Researcher: The target is a putative restriction endonuclease domain-containing protein from a Deltaproteobacteria bacterium, possibly just one domain of it: MNWEEACAAPSLLNLPYKIELNEWGTIMMSPVSLQHSYYAKEIGILLEEFLEGGFSLLEAAVETTKGTRVPDVAWFTREHWQKNKGNFAASTAPMICVEVLSPSNAWGEMEEKKALFFAAGAEEVWVCVPDGKMRFFTTNGEIKKSEIAPGFPLEIILD

The starting design is a 64-residue minibinder: MLDIIFLGVTFSEEEIEEYIDHFANEFGFSPDDYDVELFGDPDEDDGLYEFDELTIRFIPFDDQ

Computed backbone of the complex, before any changes:
């Protein structure tokens, strides 16, 4: 299955899961909680407060070397959006890709997704852990704060 | 042969069977035309199965 087919598949509609594809086009399903949705929404809002020349998107599908993967939040520059807006998935990763972890997520899977987003062209990959603390990564490893948005909060408050 | 992968889920046996039926309908399988294999190493407690990864594999008899 390719991503366009997955977007059109009736059996995948209205399920309480985020849909991704692996390198063989196998459907992968991950649960999404209200807390996960709250953190993703807040991070998207904050990205637009701290950055200019673009906007945040939720669940913005990205083509990678190992299938179609979907960051929970992404920062698109206006230029990158213009190149990709006609596609079902971005052909290269947005500048910032954010993953919001649930308690049930395996950390090894997160390490793979970070590597895939970097290989697809992301400059930073962010991780929001279940207690709302933010971790920031570049291709050189973890950093204490974002270099792209240095004022971005280190913790998202579940209010 | 078709696979569906669930990541980080906890299912009862009934929920697993409901998803098998749901995706069998999407793939156009009648009950007499396929086998189902389940792959995962769940932690079981009180009728609930906690998977880091659950694969549901549909194997049509015609592909064998």
């Amino acid at each position: 299955m390719n991503w366009e087919e997955a977007c059109a598949a009736p059996s995948l509609l209205n399920l309480p899961y985020k849909i991704e594809l692996n390198e063989w086009g196998t459907i992968m399903m991950s649960p999404v909680s209200l807390q996960h949705s709250y953190y993703a929404k807040e991070i998207g809002i904050l990205l637009e407060e701290f950055l200019e020349g673009g906007f945040s998107l939720l669940e913005a599908a990205v083509e990678t070397t190992k299938g179609t993967r979907v960051p929970d939040v992404a920062w698109f520059t206006r230029e990158h959006w213009q190149k990709n807006k006609g596609n079902f998935a971005a052909s290269t990763a947005p500048m910032i890709c954010v993953e919001v972890l649930s308690p049930s997520n395996a950390w090894g899977e997160m390490e793979e997704k970070k590597a895939l987003f970097f290989a697809a062209g992301a400059e930073e990959v962010w991780v929001c852990v279940p207690d709302g603390k933010m971790r920031f990564f570049t291709t050189n490893g973890e950093i204490k704060k974002s270099e792209i948005a240095p004022g971005f909060p280190l913790e998202i408050i579940l209010d | 042969m078709l696979d569906i992968i669930f990541l980080g889920v906890t299912f009862s046996e009934e929920e697993i069977e409901e998803y098998i039926d749901h995706f069998a309908n999407e793939f156009g399988f009648s009950p007499d035309d396929y086998d189902v294999e389940l792959f995962g190493d769940p932690d079981e407690d009180d009728g609930l199965y906690e998977f880091d990864e659950l694969t549901i594999r549909f194997i049509p008899f015609d592909d064998q």

How does it sit?

Modeller: Every structure here is computed, and all statements about binding are inferred from those models, with nothing measured. The binder's first strand pairs with a target strand, Ile5 and Leu7 making backbone hydrogen bonds to target Ile27 and Met29. Binder Ile4 and Phe6 lie against target Met29, and Phe6, Phe11 and Tyr19 meet target Tyr17. From the binder's first helix, His22 and Glu26 hydrogen-bond to target Ser11, while Phe23 touches target Ser11, Leu12 and Met29.

Researcher: What do L7F, G8Q and E26L do together?

Modeller: The variant is about as good a predicted binder as the start, which remains the parent. Phe7 keeps the backbone bond and adds contact with target Met28. Gly8 only grazes target Pro31 and Ser104, whereas Gln8 rests against both and hydrogen-bonds to target Ser102 and Ser104. Leu26 trades the hydrogen bonds to target Ser11 for packing against target Met1, Ser11 and Leu12. Gains and losses may cancel.

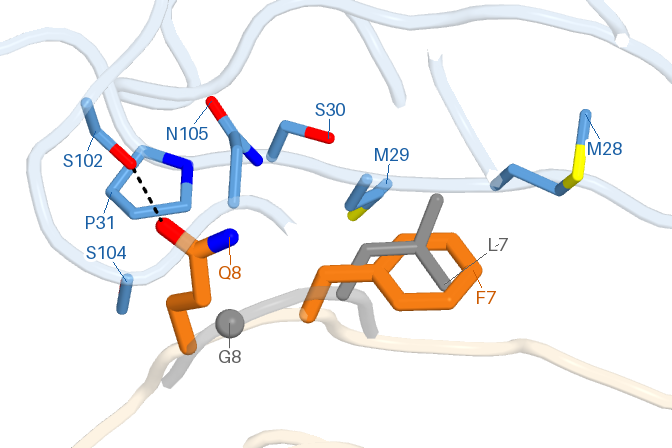
L7F and G8Q near target Met28, Pro31 and Ser104, with old side chains gray, new ones orange and target residues blue. Here and below, any dashes link polar atoms that lie close in one sampled model; only those that persist from model to model count as bonds in the text.

Researcher: And F6H, F11Y and E26N?

Modeller: That is a far poorer predicted binder, with no reliable placement on the target. Both rings that meet target Tyr17 become more polar, and the helix's Asn26 has less reach toward target Ser11 than glutamate. Any of these could contribute.

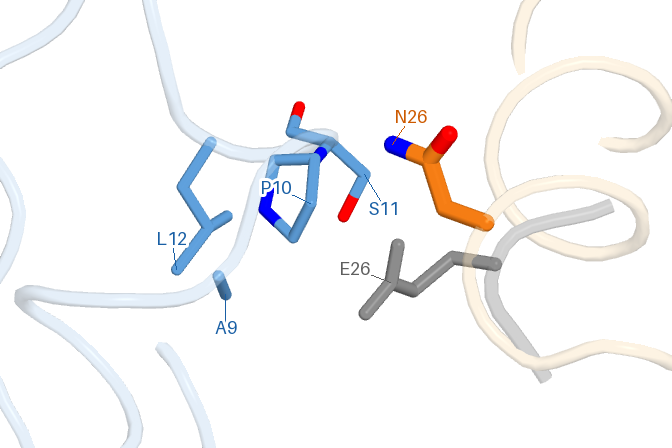
E26N, laid onto the parent's pose, beside target Ala9, Pro10, Ser11 and Leu12.

Researcher: How about I4G, L7V and E26I?

Modeller: They give a poorer predicted binder whose position is uncertain. Gly4 removes the side chain lying against target Ile27 and Met29, and glycine tends to destabilize strands. Val7 shortens another strand residue, and Ile26 has no polar group for target Ser11. Their effects cannot be separated.

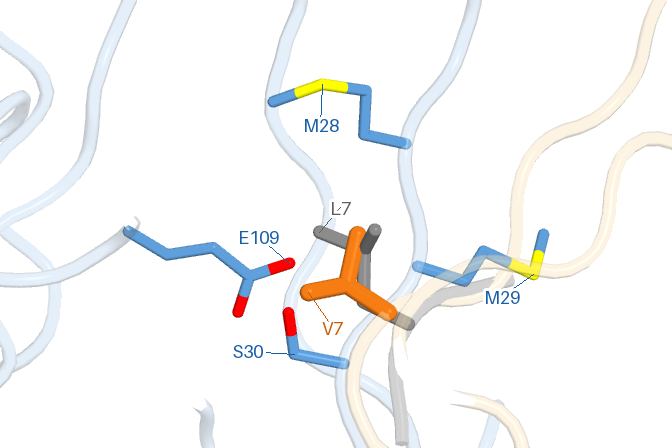
L7V near target Met28, Met29 and Ser30.

Researcher: Suppose the mutations are F6Y, F11Y and F23L.

Modeller: The result is a far poorer predicted binder, without a dependable pose. The strand rings facing target Tyr17 gain hydroxyls, which are costly to bury unpaired, and Leu23 offers target Leu12 and Met29 less surface. Perhaps this nonpolar patch fits less well.

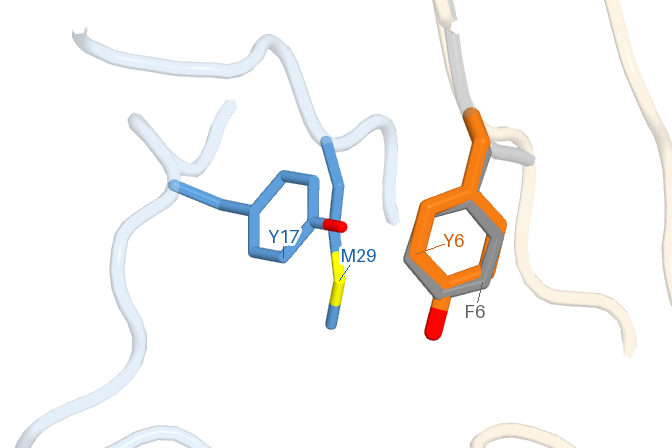
F6Y beside target Tyr17 and Met29.

Researcher: What comes of L7I, G8D and F23R?

Modeller: A far poorer predicted binder, which the model cannot place with confidence. Arg23 brings a charge where phenylalanine meets target Leu12 and Met29. That is a plausible cause, though the branched Ile7 in the paired strand and the acidic Asp8 in the following loop may also matter.

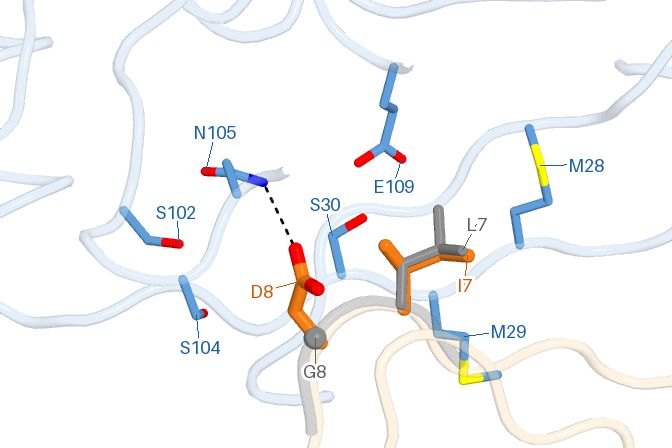
L7I and G8D near target Met28, Met29, Ser102 and Ser104.

Researcher: Take I5Y, G8Y and F11A.

Modeller: This variant is a much poorer predicted binder, and its docking is unresolved. Tyr5 puts a large ring where isoleucine lies against target Thr26 and Met28, Tyr8 adds bulk to the loop, and Ala11 removes a ring that meets target Tyr17. Crowding or lost packing could be responsible.

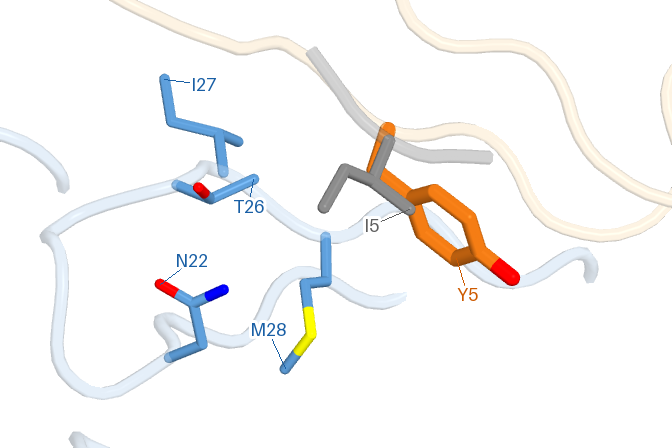
I5Y beside target Thr26, Ile27 and Met28.

Researcher: What about D3H, I4V and G8L?

Modeller: The combination is a far poorer predicted binder, again lacking a trustworthy pose. In the parent, Asp3 only brushes target Thr26 and Ile27. Val4 trims the side chain against target Ile27 and Met29, and Leu8 puts a greasy group near target Ser104. The contacts don't explain so large a drop.

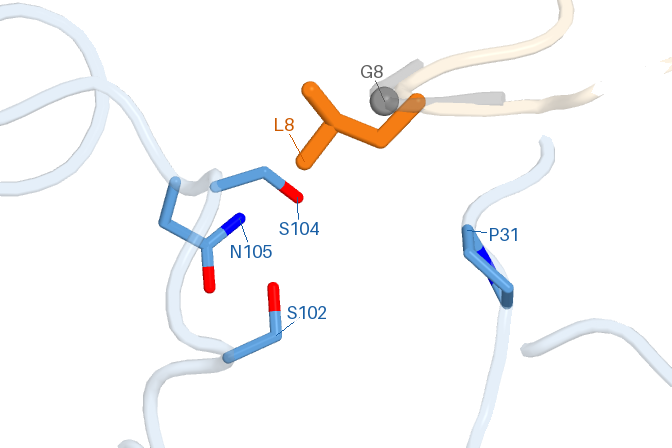
G8L near target Pro31, Ser102 and Ser104.

Researcher: And D3L with F23M and E26S?

Modeller: They make a poorer predicted binder, with no settled placement. Leu3 removes a charge at the strand's edge. In the helix, flexible methionine replaces the ring against target Leu12 and Met29, and Ser26 may be too short to reach target Ser11. None is isolated.

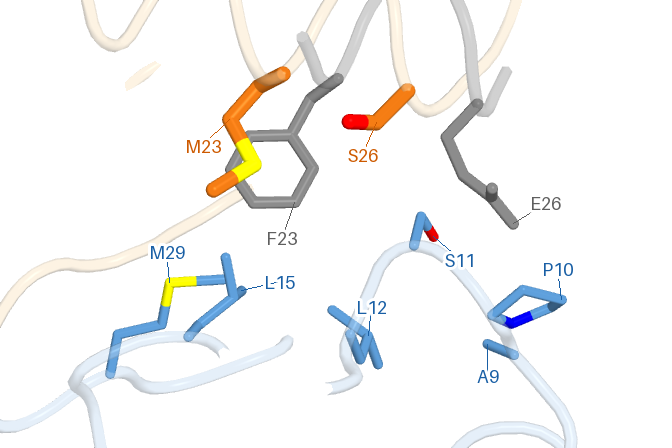
F23M and E26S near target Ser11, Leu12 and Met29.

Researcher: What does E26R do alone?

Modeller: It yields a poorer predicted binder. Arg26 still touches target Ser11 but loses glutamate's hydrogen bonds to its side chain and backbone. Binder His22 also loses its packing there, and Phe23 shifts from target Leu12 to Leu15. A carboxylate can accept bonds from a hydroxyl and a backbone amide, while arginine is a donor, which probably suits this spot less.

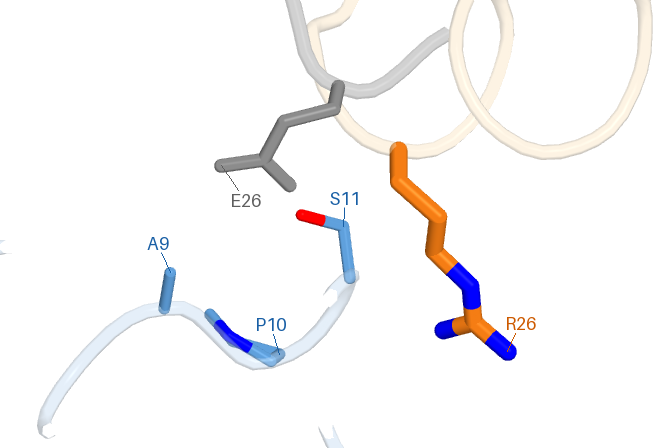
E26R beside target Ala9, Pro10 and Ser11.

Researcher: How do I4V, F23Y and E26K fare?

Modeller: Together they are a far poorer predicted binder, with no pose to trust. Val4 shrinks a strand contact, Tyr23 adds a hydroxyl near nonpolar target Leu12 and Met29, and Lys26 reverses the charge at target Ser11. The last echoes E26R, but all three may contribute.

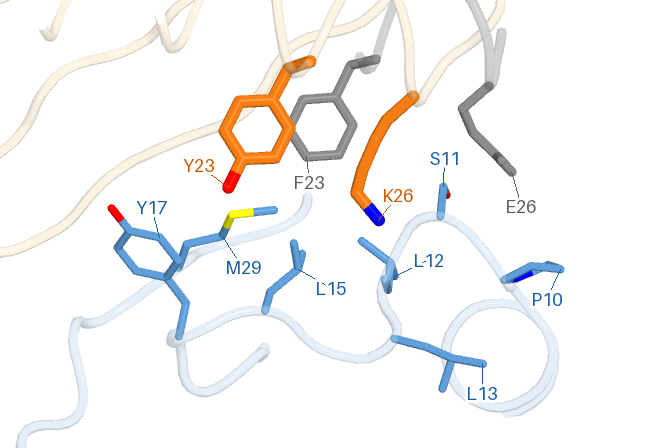
F23Y and E26K near target Ser11, Leu12 and Met29.

Researcher: What about M1R, L7F and G8N?

Modeller: This is a better predicted binder and becomes the parent. Phe7 adds contact with target Met28 while keeping its backbone bond, and Asn8 settles against target Ser104. Arg1, like the methionine before it, makes no lasting contact. Binder Leu2 and Asp3 now engage target Ile27 and Thr26, with Asp3 adding a backbone bond to that isoleucine, although Ile5 loses target Met28 and Tyr19 loses target Tyr17. The longer strand pairing may help, but no single mutation can take the credit.

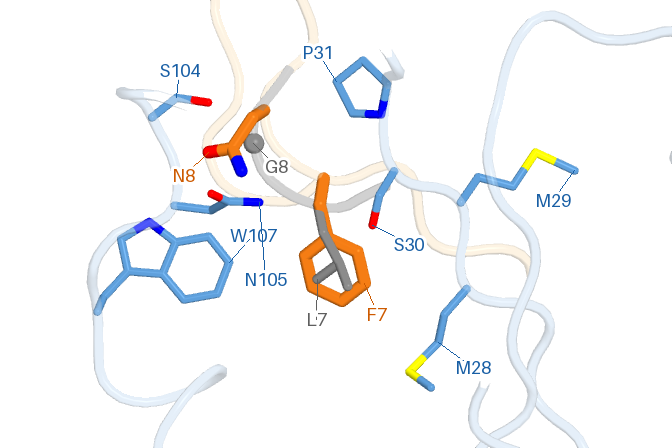
L7F and G8N near target Met28, Pro31 and Ser104.

Researcher: And H22L on that parent?

Modeller: It makes a better predicted binder, so it is carried forward. In the helix, His22 touches target Ser11 and Leu15 and hydrogen-bonds to the serine's backbone. Leu22 loses the bond but keeps both contacts. A nonpolar side chain probably suits target Leu15 better, and leucine also favors helices.

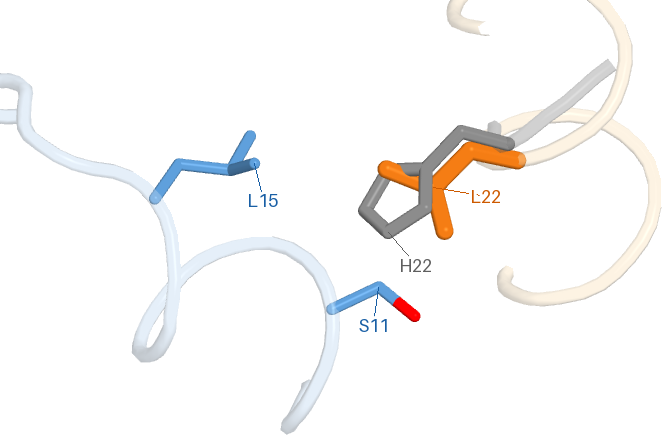
H22L beside target Ser11 and Leu15.

Researcher: What happens with E26K by itself?

Modeller: The variant is a far poorer predicted binder. Lys26 still touches target Ser11, but the hydrogen bonds and the contact with target Ala9 disappear. As with arginine, a positive donor seems ill suited here. The earlier Leu26 variant held level without those bonds, perhaps helped by new packing or its other mutations.

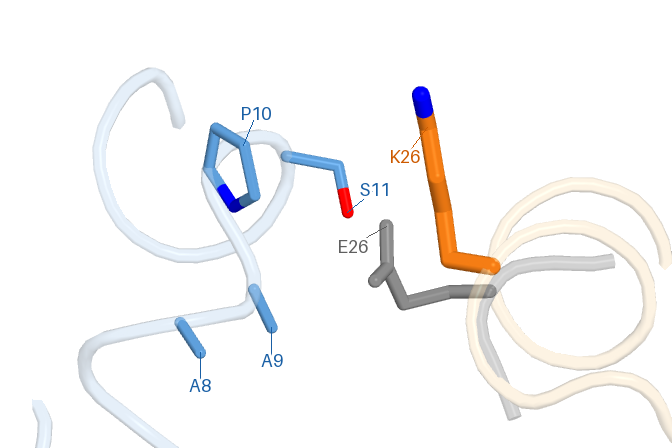
E26K beside target Ala9, Pro10 and Ser11.

Researcher: How about I4T, V9M and F11L?

Modeller: A poorer predicted binder results. Thr4 still meets target Ile27 and Met29, but with a smaller, more polar side chain. In the second strand, Met9 keeps target Tyr17 and adds Pro31, while Leu11 only skims that tyrosine, as Phe11 does in this parent. Binder Tyr19 moves from target Leu15 to hydrogen-bond with Tyr17. Binder Leu2 loses its contact with target Ile27 and Asp3 its backbone bond, so fraying of the pairing may outweigh the gains.

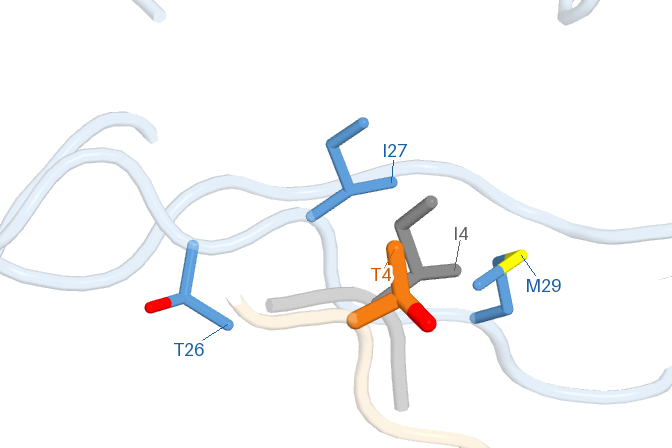
I4T beside target Thr26, Ile27 and Met29.

Researcher: And F27I?

Modeller: That mutation produces a poorer predicted binder. The helix's Phe27 lies among target Met1, Ala9, Leu12 and Ile27, whereas isoleucine keeps no consistent contact, and binder Tyr19 also loses target Leu15. The ring's reach appears necessary to fill this nonpolar patch.

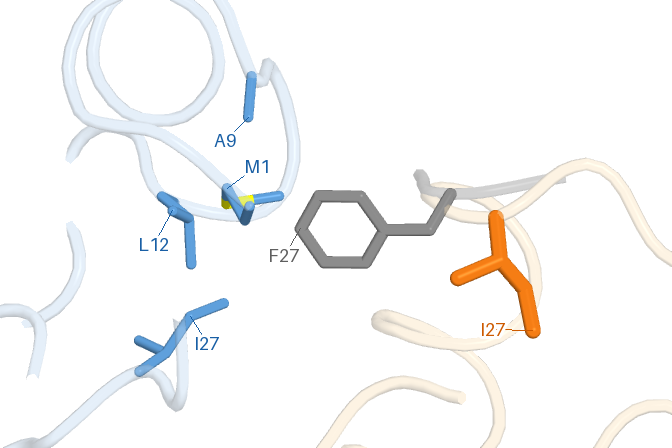
F27I near target Met1, Ala9, Leu12 and Ile27.

Researcher: What does F7V do?

Modeller: With valine there, the design is a poorer predicted binder. The backbone bond to target Met29 survives, but contact with target Met28 goes, and binder Val9 loses target Tyr17. This suggests that the ring adds something beyond strand pairing, as aromatic rings often do against methionine.

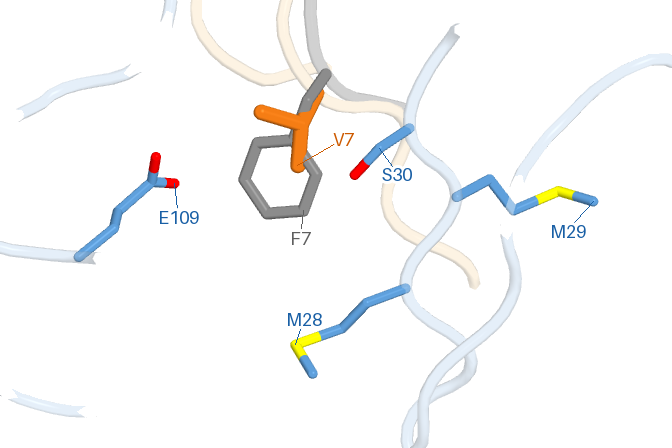
F7V near target Met28, Met29 and Ser30.

Researcher: Which design is best overall?

Modeller: The one carrying M1R, L7F, G8N and H22L, a far better predicted binder than the start, with a confidently modelled interface: RLDIIFFNVTFSEEEIEEYIDLFANEFGFSPDDYDVELFGDPDEDDGLYEFDELTIRFIPFDDQ

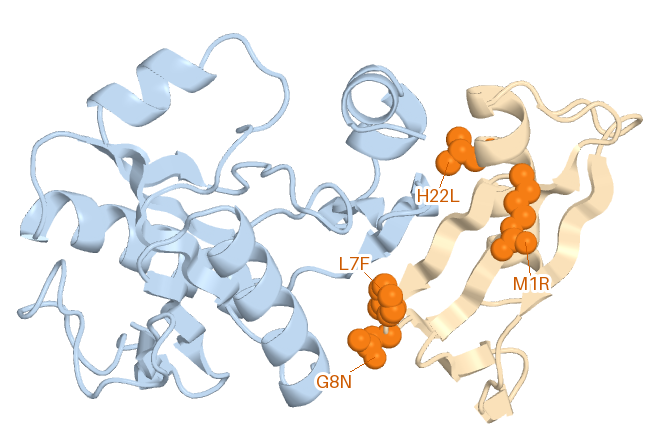
The whole final complex, with the target pale blue, the binder pale orange and side chains that differ from the start as orange spheres.

Researcher: So what does this target want from a binder?

Modeller: The predictions favor a strand paired with target Ile27 and Met29 through the backbone of binder positions 3, 5 and 7. It carries nonpolar Ile4, Ile5 and Phe6, with Phe7 covering target Met28. Asn8 follows, hydrogen-bonding to target Ser104, though its own contribution is not isolated. On the helix, they favor nonpolar Leu22 against target Leu15, the rings of Phe23 and Phe27 around target Leu12, and Glu26 accepting hydrogen bonds from target Ser11.

They argue against lysine or arginine at binder position 26 and against shrinking the rings at 7 and 27 to small branched side chains. Smaller or more polar residues at 4, and replacements for Phe6 or Phe23, also look unfavorable, but that evidence comes only from combined mutations.